The target is a bacterial YkgJ family cysteine cluster protein.

Target sequence: MAISKTKRSGPSGANRPAFPSDEKMHPWLRLLLDAYHIVDRGITRALDDERKKGRTLACKKGCSHCCATHKDIPVYPLELLGITWYVTEKFIGPLRETLRQSLEQFTGREACPFLMGGSCAVHTVRPMACRQFNVFGNACDEGEDPYYTRREDVMEPVKKYIDQAFFIMLPFYGVEKESERIKVVETGAFHKMVKELHACNWKSLAVKMKDFEARDSGPVA

Starting minibinder sequence: MEEKREMKRRILRLLLILYEIRDGRDQAEAMLGIIRYVRRNYDDDSEENERMERRLRRRTRRRMRRR

The predicted pose of the binder on its target:
């Protein structure tokens, strides 16, 4: 599957999704979406570099193998905030209830709780790790995580784009001065905040989704 | 003013959920940085708040545990 720069969710000409009203209400969301856009540009660069070397991307539109298989997906607090916002404010009706039940029933042994109907329900705000994971050559076998079985077939991130994405997000964590942000990126201190997606308490999110519908889900932003 | 208060209400609501999702382990340092972000960007007197924090730190540094 080739990555396209023409994907959009708003009126702008860029492939960065746009939520104009939400981004005004939630300035932190702008940091996150800008960081994701930078990561996506790095992915396009890496895929182009590998294609020029003659490698064939195995990942195809509609593939959900990594959502079904991977249990060690790293996530950071701002990414979790983005998922929380998206789930609580953008899901309505039967789809919201289906997702709520998936989160409520999650124990950590299952596929990703956001895998719904063969696709990622939070695709727009999926973590950097999920964006970065691409496989060349053969498609993934059932139960296979190529990171462990054939790492040379797993796309290598382009470091400068990852570094810039973290640099953009650091003000959210209280690191605002440019020199301090550079230092945090260089030392990797940011990675201390990582948690595995499957280790998160998704049942707590399900409870909050129910509370919204019971009381305050109507008005809103 | 009213818009800024609504913005703060909304991020705090989401942050409380975030706190529960991460279940408390290793949260203190991350949350302190995020709280600093919230105070600087959502409080009406962010410069005043920073001045107040500097004063408070000087006042409590001798007996306060860090955090």
């Amino acid at each position: 599957m080739a990555i396209s720069k023409t994907k959009r969710s708003g009126p702008s000409g860029a492939n960065r999704p746009a939520f104009p009203s939400d981004e005004k209400m939630h300035p932190w969301l702008r940091l996150l979406l800008d960081a994701y856009h930078i990561v996506d540009r790095g992915i396009t660069r890496a895929l182009d570099d590998e294609r020029k070397k003659g490698r064939t991307l195995a990942c195809k539109k509609g593939c959900s193998h990594c959502c079904a298989t991977h249990k060690d997906i790293p996530v950071y607090p701002l990414e979790l905030l983005g998922i929380t916002w998206y789930v609580t404010e953008k899901f309505i009706g039967p789809l919201r209830e289906t997702l709520r039940q998936s989160l409520e029933q999650f124990t950590g042994r299952e596929a990703c709780p956001f895998l719904m109907g063969g696709s990622c329900a939070v695709h727009t705000v999926r973590p950097m790790a999920c964006r970065q994971f691409n496989v060349f050559g053969n498609a993934c076998d059932e139960g296979e995580d190529p990171y462990y079985t054939r790492r040379e077939d797993v796309m290598e991130p382009v470091k400068k784009y990852i570094d810039q994405a973290f640099f953009i997000m650091l003000p959210f964590y209280g690191v605002e001065k440019e020199s301090e942000r550079i230092k945090v990126v260089e030392t990797g201190a940011f990675h201390k905040m990582v948690k595995e997606l499957h280790a998160c308490n998704w049942k707590s999110l399900a409870v909050k989704m129910k509370d919204f519908e019971a009381r305050d889900s109507g008005p809103v932003a | 003013m009213e818009e800024k208060r609504e913005m703060k209400r909304r991020i705090l609501r989401l942050l409380l959920i975030l706190y529960e999702i991460r279940d408390g382990r290793d949260q203190a340092e991350a949350m302190l940085g995020i709280i600093r972000y919230v105070r600087r960007n959502y409080d009406d007197d962010s410069e005043e708040n920073e001045r107040m924090e500097r004063r408070l730190r000087r006042r409590t540094r001798r007996r306060m545990r860090r955090r």

All structures and binding outcomes here are computed predictions, not measurements.

## Round 1: I11→L

I11→L, in the binder's first helix, leaves predicted binding about the same, so the starting design remains the current lead. Leucine rests against target W28 as isoleucine does, suggesting that either greasy shape suits the indole ring. Binder Y42 loses its contact with target P27 at no apparent cost.

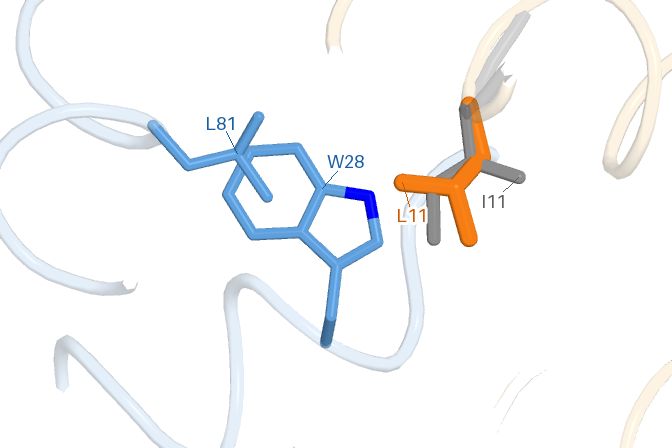
I11→L with target W28 and L81, showing the old side chain in gray, the new one in orange and target residues in blue. Only one of the repeated predictions is pictured each time, with dashes for its possible hydrogen bonds; only those that persist from model to model count as bonds in the text.

## Round 2: R40→K

In the second helix, R40→K makes no appreciable difference to the modelled interaction and is not kept. Both side chains lie against target E176 and form a salt bridge with it, so the positive charge seems to matter more than the group carrying it.

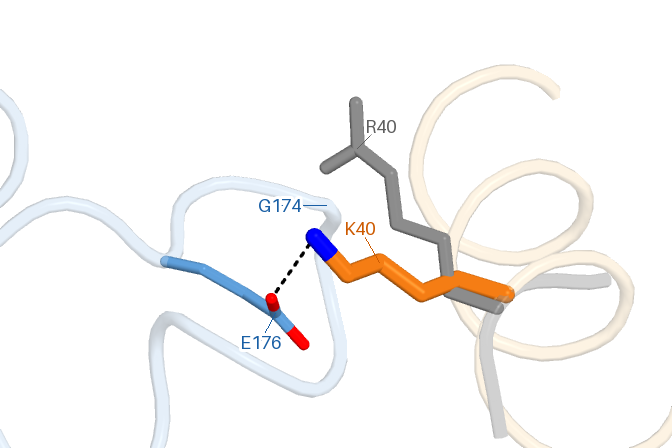
R40→K with target G174 and E176.

## Round 3: I11→T

I11→T gives a large predicted loss and is discarded. Nonpolar packing against target W28 gives way to hydrogen bonds with target H26 and W28, while binder R13 gains a salt bridge to target D216. Since leucine is tolerated, the likely problem is that threonine is smaller and polar. Its hydrogen bonds must compete with water and may not repay the lost hydrophobic contact.

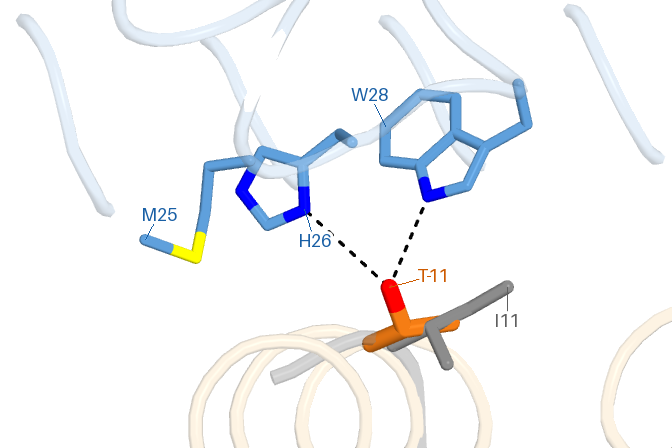
I11→T with target M25, H26 and W28.

## Round 4: E20→K

Reversing a charge in the first helix with E20→K has no clear effect on predicted binding, and the lead stands. Either residue only grazes target N201 and S204, probably too lightly for its charge to count.

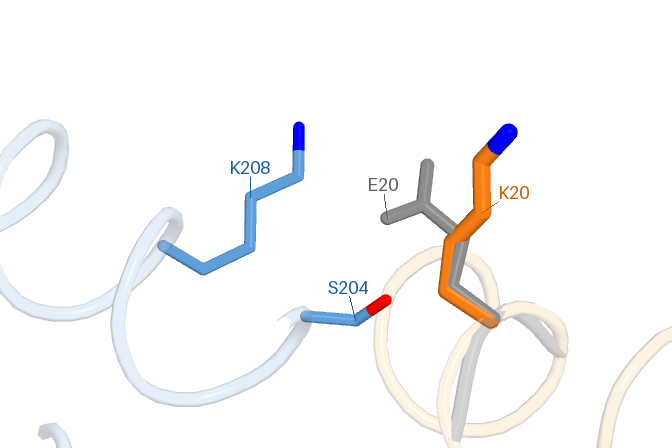
E20→K with target S204 and K208.

## Round 5: Y42→K

With Y42→K, in the loop after the second helix, the design is far less likely to bind, by the model, and tyrosine stays. The ring originally lies against target P27, a common pairing of aromatic and proline. The lysine variant cannot be placed reliably on the target, so there are no trustworthy new contacts to explain the loss.

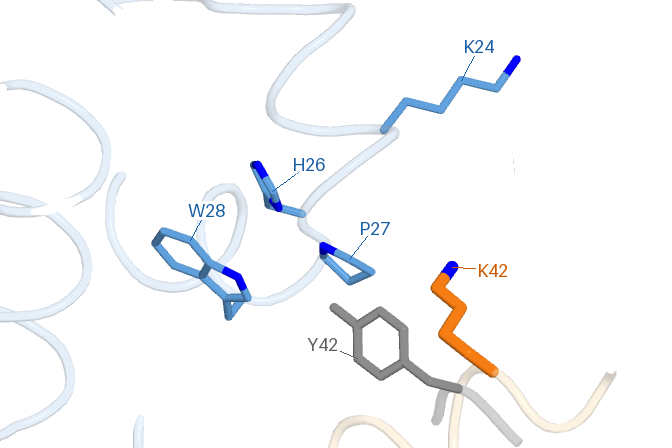
Y42→K with target K24, H26, P27 and W28.

## Round 6: M7→Y

M7→Y, early in the first helix, is predicted to impair binding and is dropped. Methionine touches target M25 and P27, whereas tyrosine shifts to K24 and M25. Binder E6 also loses contact with target M25, though binder R13 gains a salt bridge to target D216. The rigid, polar-tipped ring may suit this patch less well than flexible methionine, but the contacts do not single out a cause.

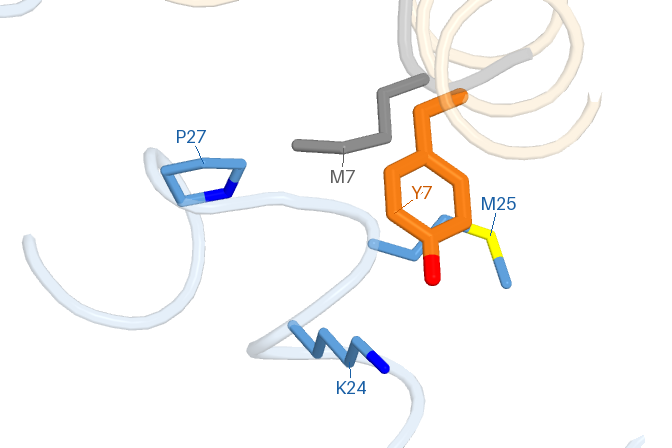
M7→Y with target K24, M25 and P27.

## Round 7: T60→V

T60→V, in the third helix, brings a predicted gain and becomes the current lead. Neither residue makes a persistent contact with the target. Elsewhere, binder Q27 gains a hydrogen bond to the backbone of target V194, and binder L18 loses contact with target L81. Replacing a hydroxyl with a methyl might alter how the binder's helices settle together, but no direct contact explains the gain.

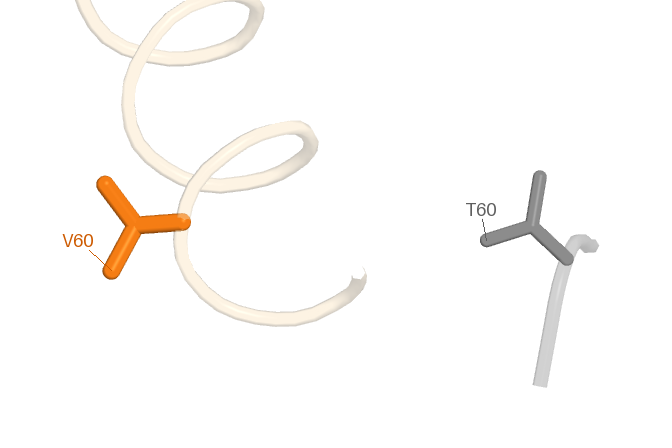
T60→V, with the old binder overlaid on the new pose and no target residue near enough to draw.

## Round 8: G33→H

The modelled interaction holds level with G33→H in the second helix, so glycine is retained. A backbone-to-backbone hydrogen bond with target G174 is replaced by histidine packing against target Y173, and binder D23 picks up hydrogen bonds to target K195 and N201. These gains and losses may simply cancel.

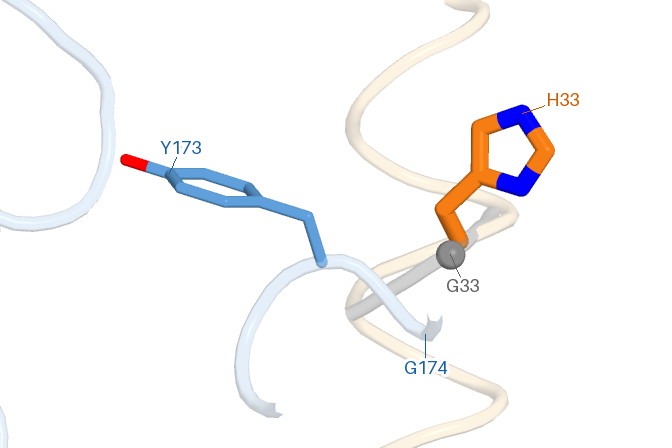
G33→H with target Y173 and G174.

## Round 9: R13→Q

R13→Q, in the first helix, is predicted to be roughly neutral and is not carried forward. In the current lead, arginine forms a salt bridge with target E89 and leans on target F212. Glutamine keeps only the F212 contact, while binder R10 gains a hydrogen bond to target H26. This salt bridge appears dispensable, or at least easily compensated.

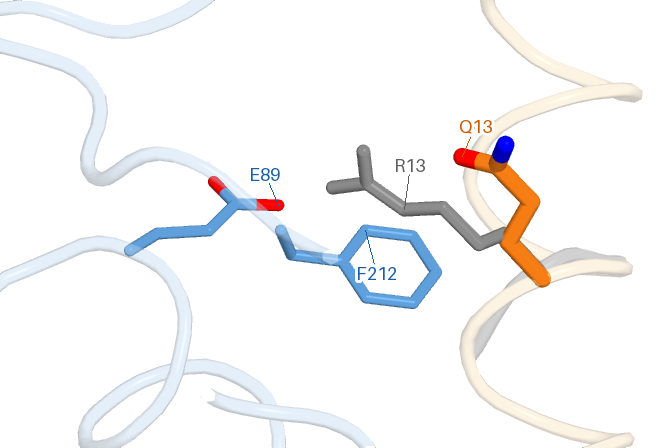
R13→Q with target E89 and F212.

## Round 10: R40→K

Tried on the lead carrying V60, R40→K again yields no predicted gain or loss, and arginine stays. Lysine preserves the packing and salt bridge with target E176. Binder R10 slips away from target H26 without evident consequence.

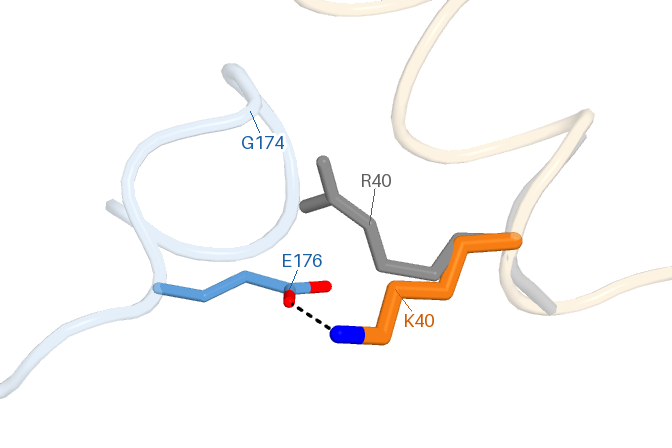
R40→K beside target G174 and E176.

## Round 11: L15→F

L15→F, in the first helix, is predicted to destabilize the complex severely and is rejected. Leucine nestles against target L81, which the larger phenylalanine only brushes. Binder L18 gains contact with target P77, but binder Q27 loses its hydrogen bond to the target V194 backbone. The flat ring probably fits poorly in leucine's space and disturbs the surrounding interface.

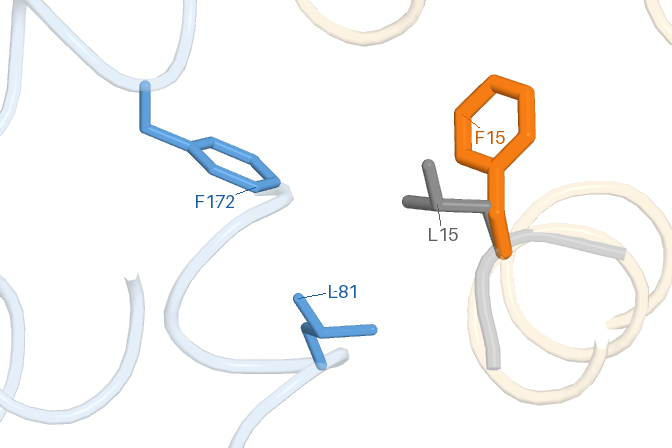
L15→F with target L81 and F172.

## Round 12: R22→A

With R22→A, in the loop after the first helix, the modelled interaction gets stronger, and the current lead now carries R22→A/T60→V. Arginine lies across target P77, L80 and K195 and hydrogen-bonds to the M193 backbone, whereas alanine scarcely reaches L80 and K195.

Nearby binder residues take up the slack: L18 regains target L81, D26 meets target K192, and Q27 hydrogen-bonds to the target M193 backbone. Plausibly, removing a bulky positive side chain from beside target K195 relieves crowding and repulsion, letting these neighbors settle in.

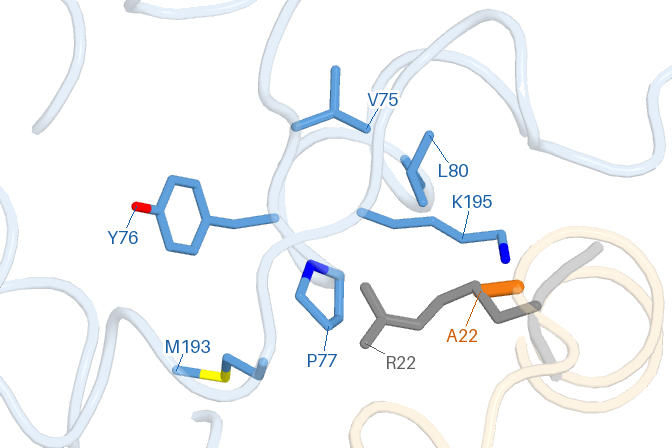
R22→A with target V75, Y76, P77, L80, M193 and K195.

## Round 13: D26→E

Lengthening an acid in the second helix with D26→E barely moves predicted binding, so the lead is unchanged. Both residues sit against target K192, whose flexible, positive side chain can presumably accommodate either length.

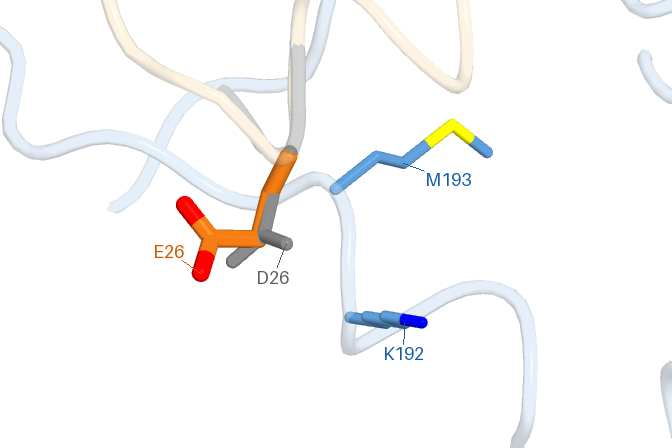
D26→E with target K192 and M193.

## Round 14: Y42→V

The loop mutation Y42→V leaves the design about as likely to bind, by the model, and is not adopted. Tyrosine's contact with target P27 disappears, and valine finds no lasting replacement. Losing the ring is therefore unlikely to explain round 5 by itself. Lysine's charge or its effect on the loop is a better suspect, although the two mutations are made on different leads.

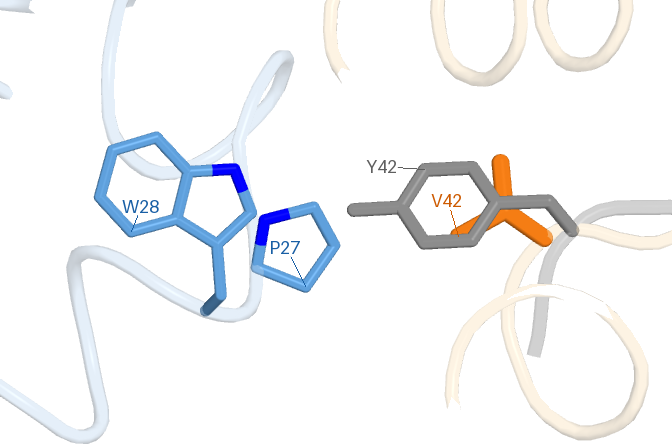
Y42→V with target P27 and W28.

## Round 15: R40→K

On the lead carrying A22 and V60, R40→K is once more neutral in the prediction and is set aside. Here arginine also hydrogen-bonds to the backbone of target G174. Lysine gives that up but keeps the packing and salt bridge with target E176, suggesting that the extra bond adds little.

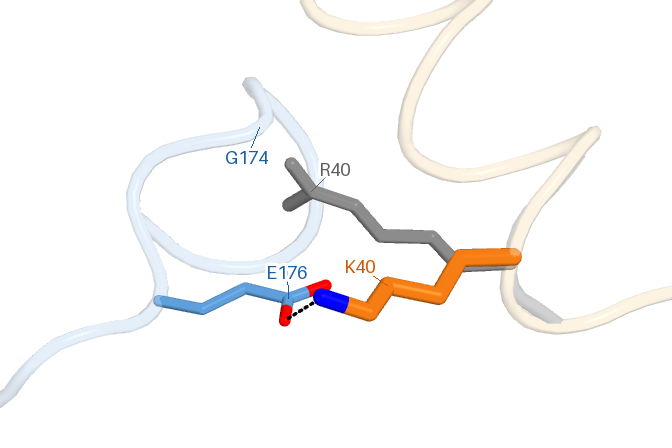
R40→K alongside target G174 and E176.

## Round 16: M7→F

M7→F produces no clear change in predicted binding, and methionine stays. Like tyrosine, phenylalanine trades target P27 for K24 and keeps M25, while binder E6 loses its contact with target M25. That shared rearrangement thus seems insufficient to explain round 6. Tyrosine's hydroxyl may be the liability, though the lead has also changed since then.

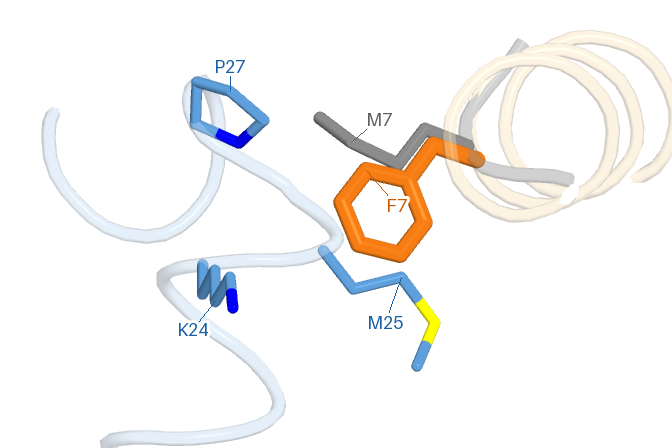
M7→F with target K24, M25 and P27.

## The resulting design

The best design carries R22→A/T60→V. It shows a large predicted gain over the start, and its interface is modelled with confidence.

Final sequence: MEEKREMKRRILRLLLILYEIADGRDQAEAMLGIIRYVRRNYDDDSEENERMERRLRRRVRRRMRRR

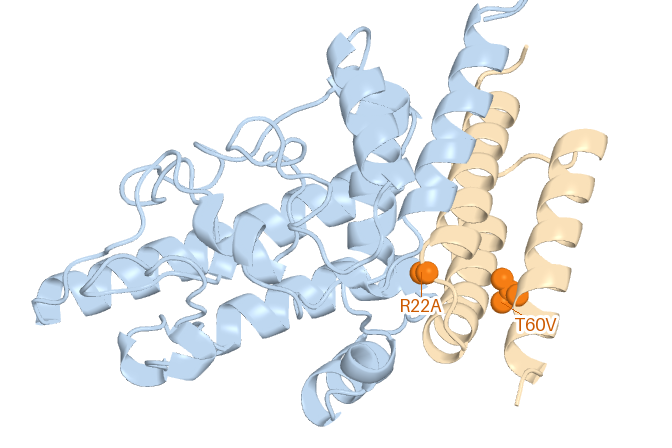
The whole final complex, with the target in pale blue, the binder in pale orange and the changed side chains, A22 and V60, as orange spheres.

## What this target wants

The predictions favor a hydrophobic face on the binder's first helix. Binder I11, L14, L15 and L18 cover target W28, P77, L80, L81, T84 and W85, while binder I17 and I21 extend the face toward target W202, L205 and F212. Position 11 accepts isoleucine or leucine, position 15 prefers leucine to phenylalanine, and position 7 takes methionine or phenylalanine. On the second helix, binder A30, I34 and Y37 add packing against target M193, F172, Y173 and W28. Unmutated positions like these are implicated by their contacts alone.

Around this core, the modelled complex pairs opposite charges: binder R10 with target E89, binder D23 with target K195, and binder E29 with target K192. Either arginine or lysine at binder position 40 serves target E176, and either acid suits position 26. The predictions also favor a small residue at 22, which appears to help binder Q27 reach the target backbone, and valine at 60, away from the interface.

They disfavor a small polar residue at binder position 11, aromatic bulk at 15, tyrosine at 7, lysine at 42, and a long positive side chain at 22 beside target K195.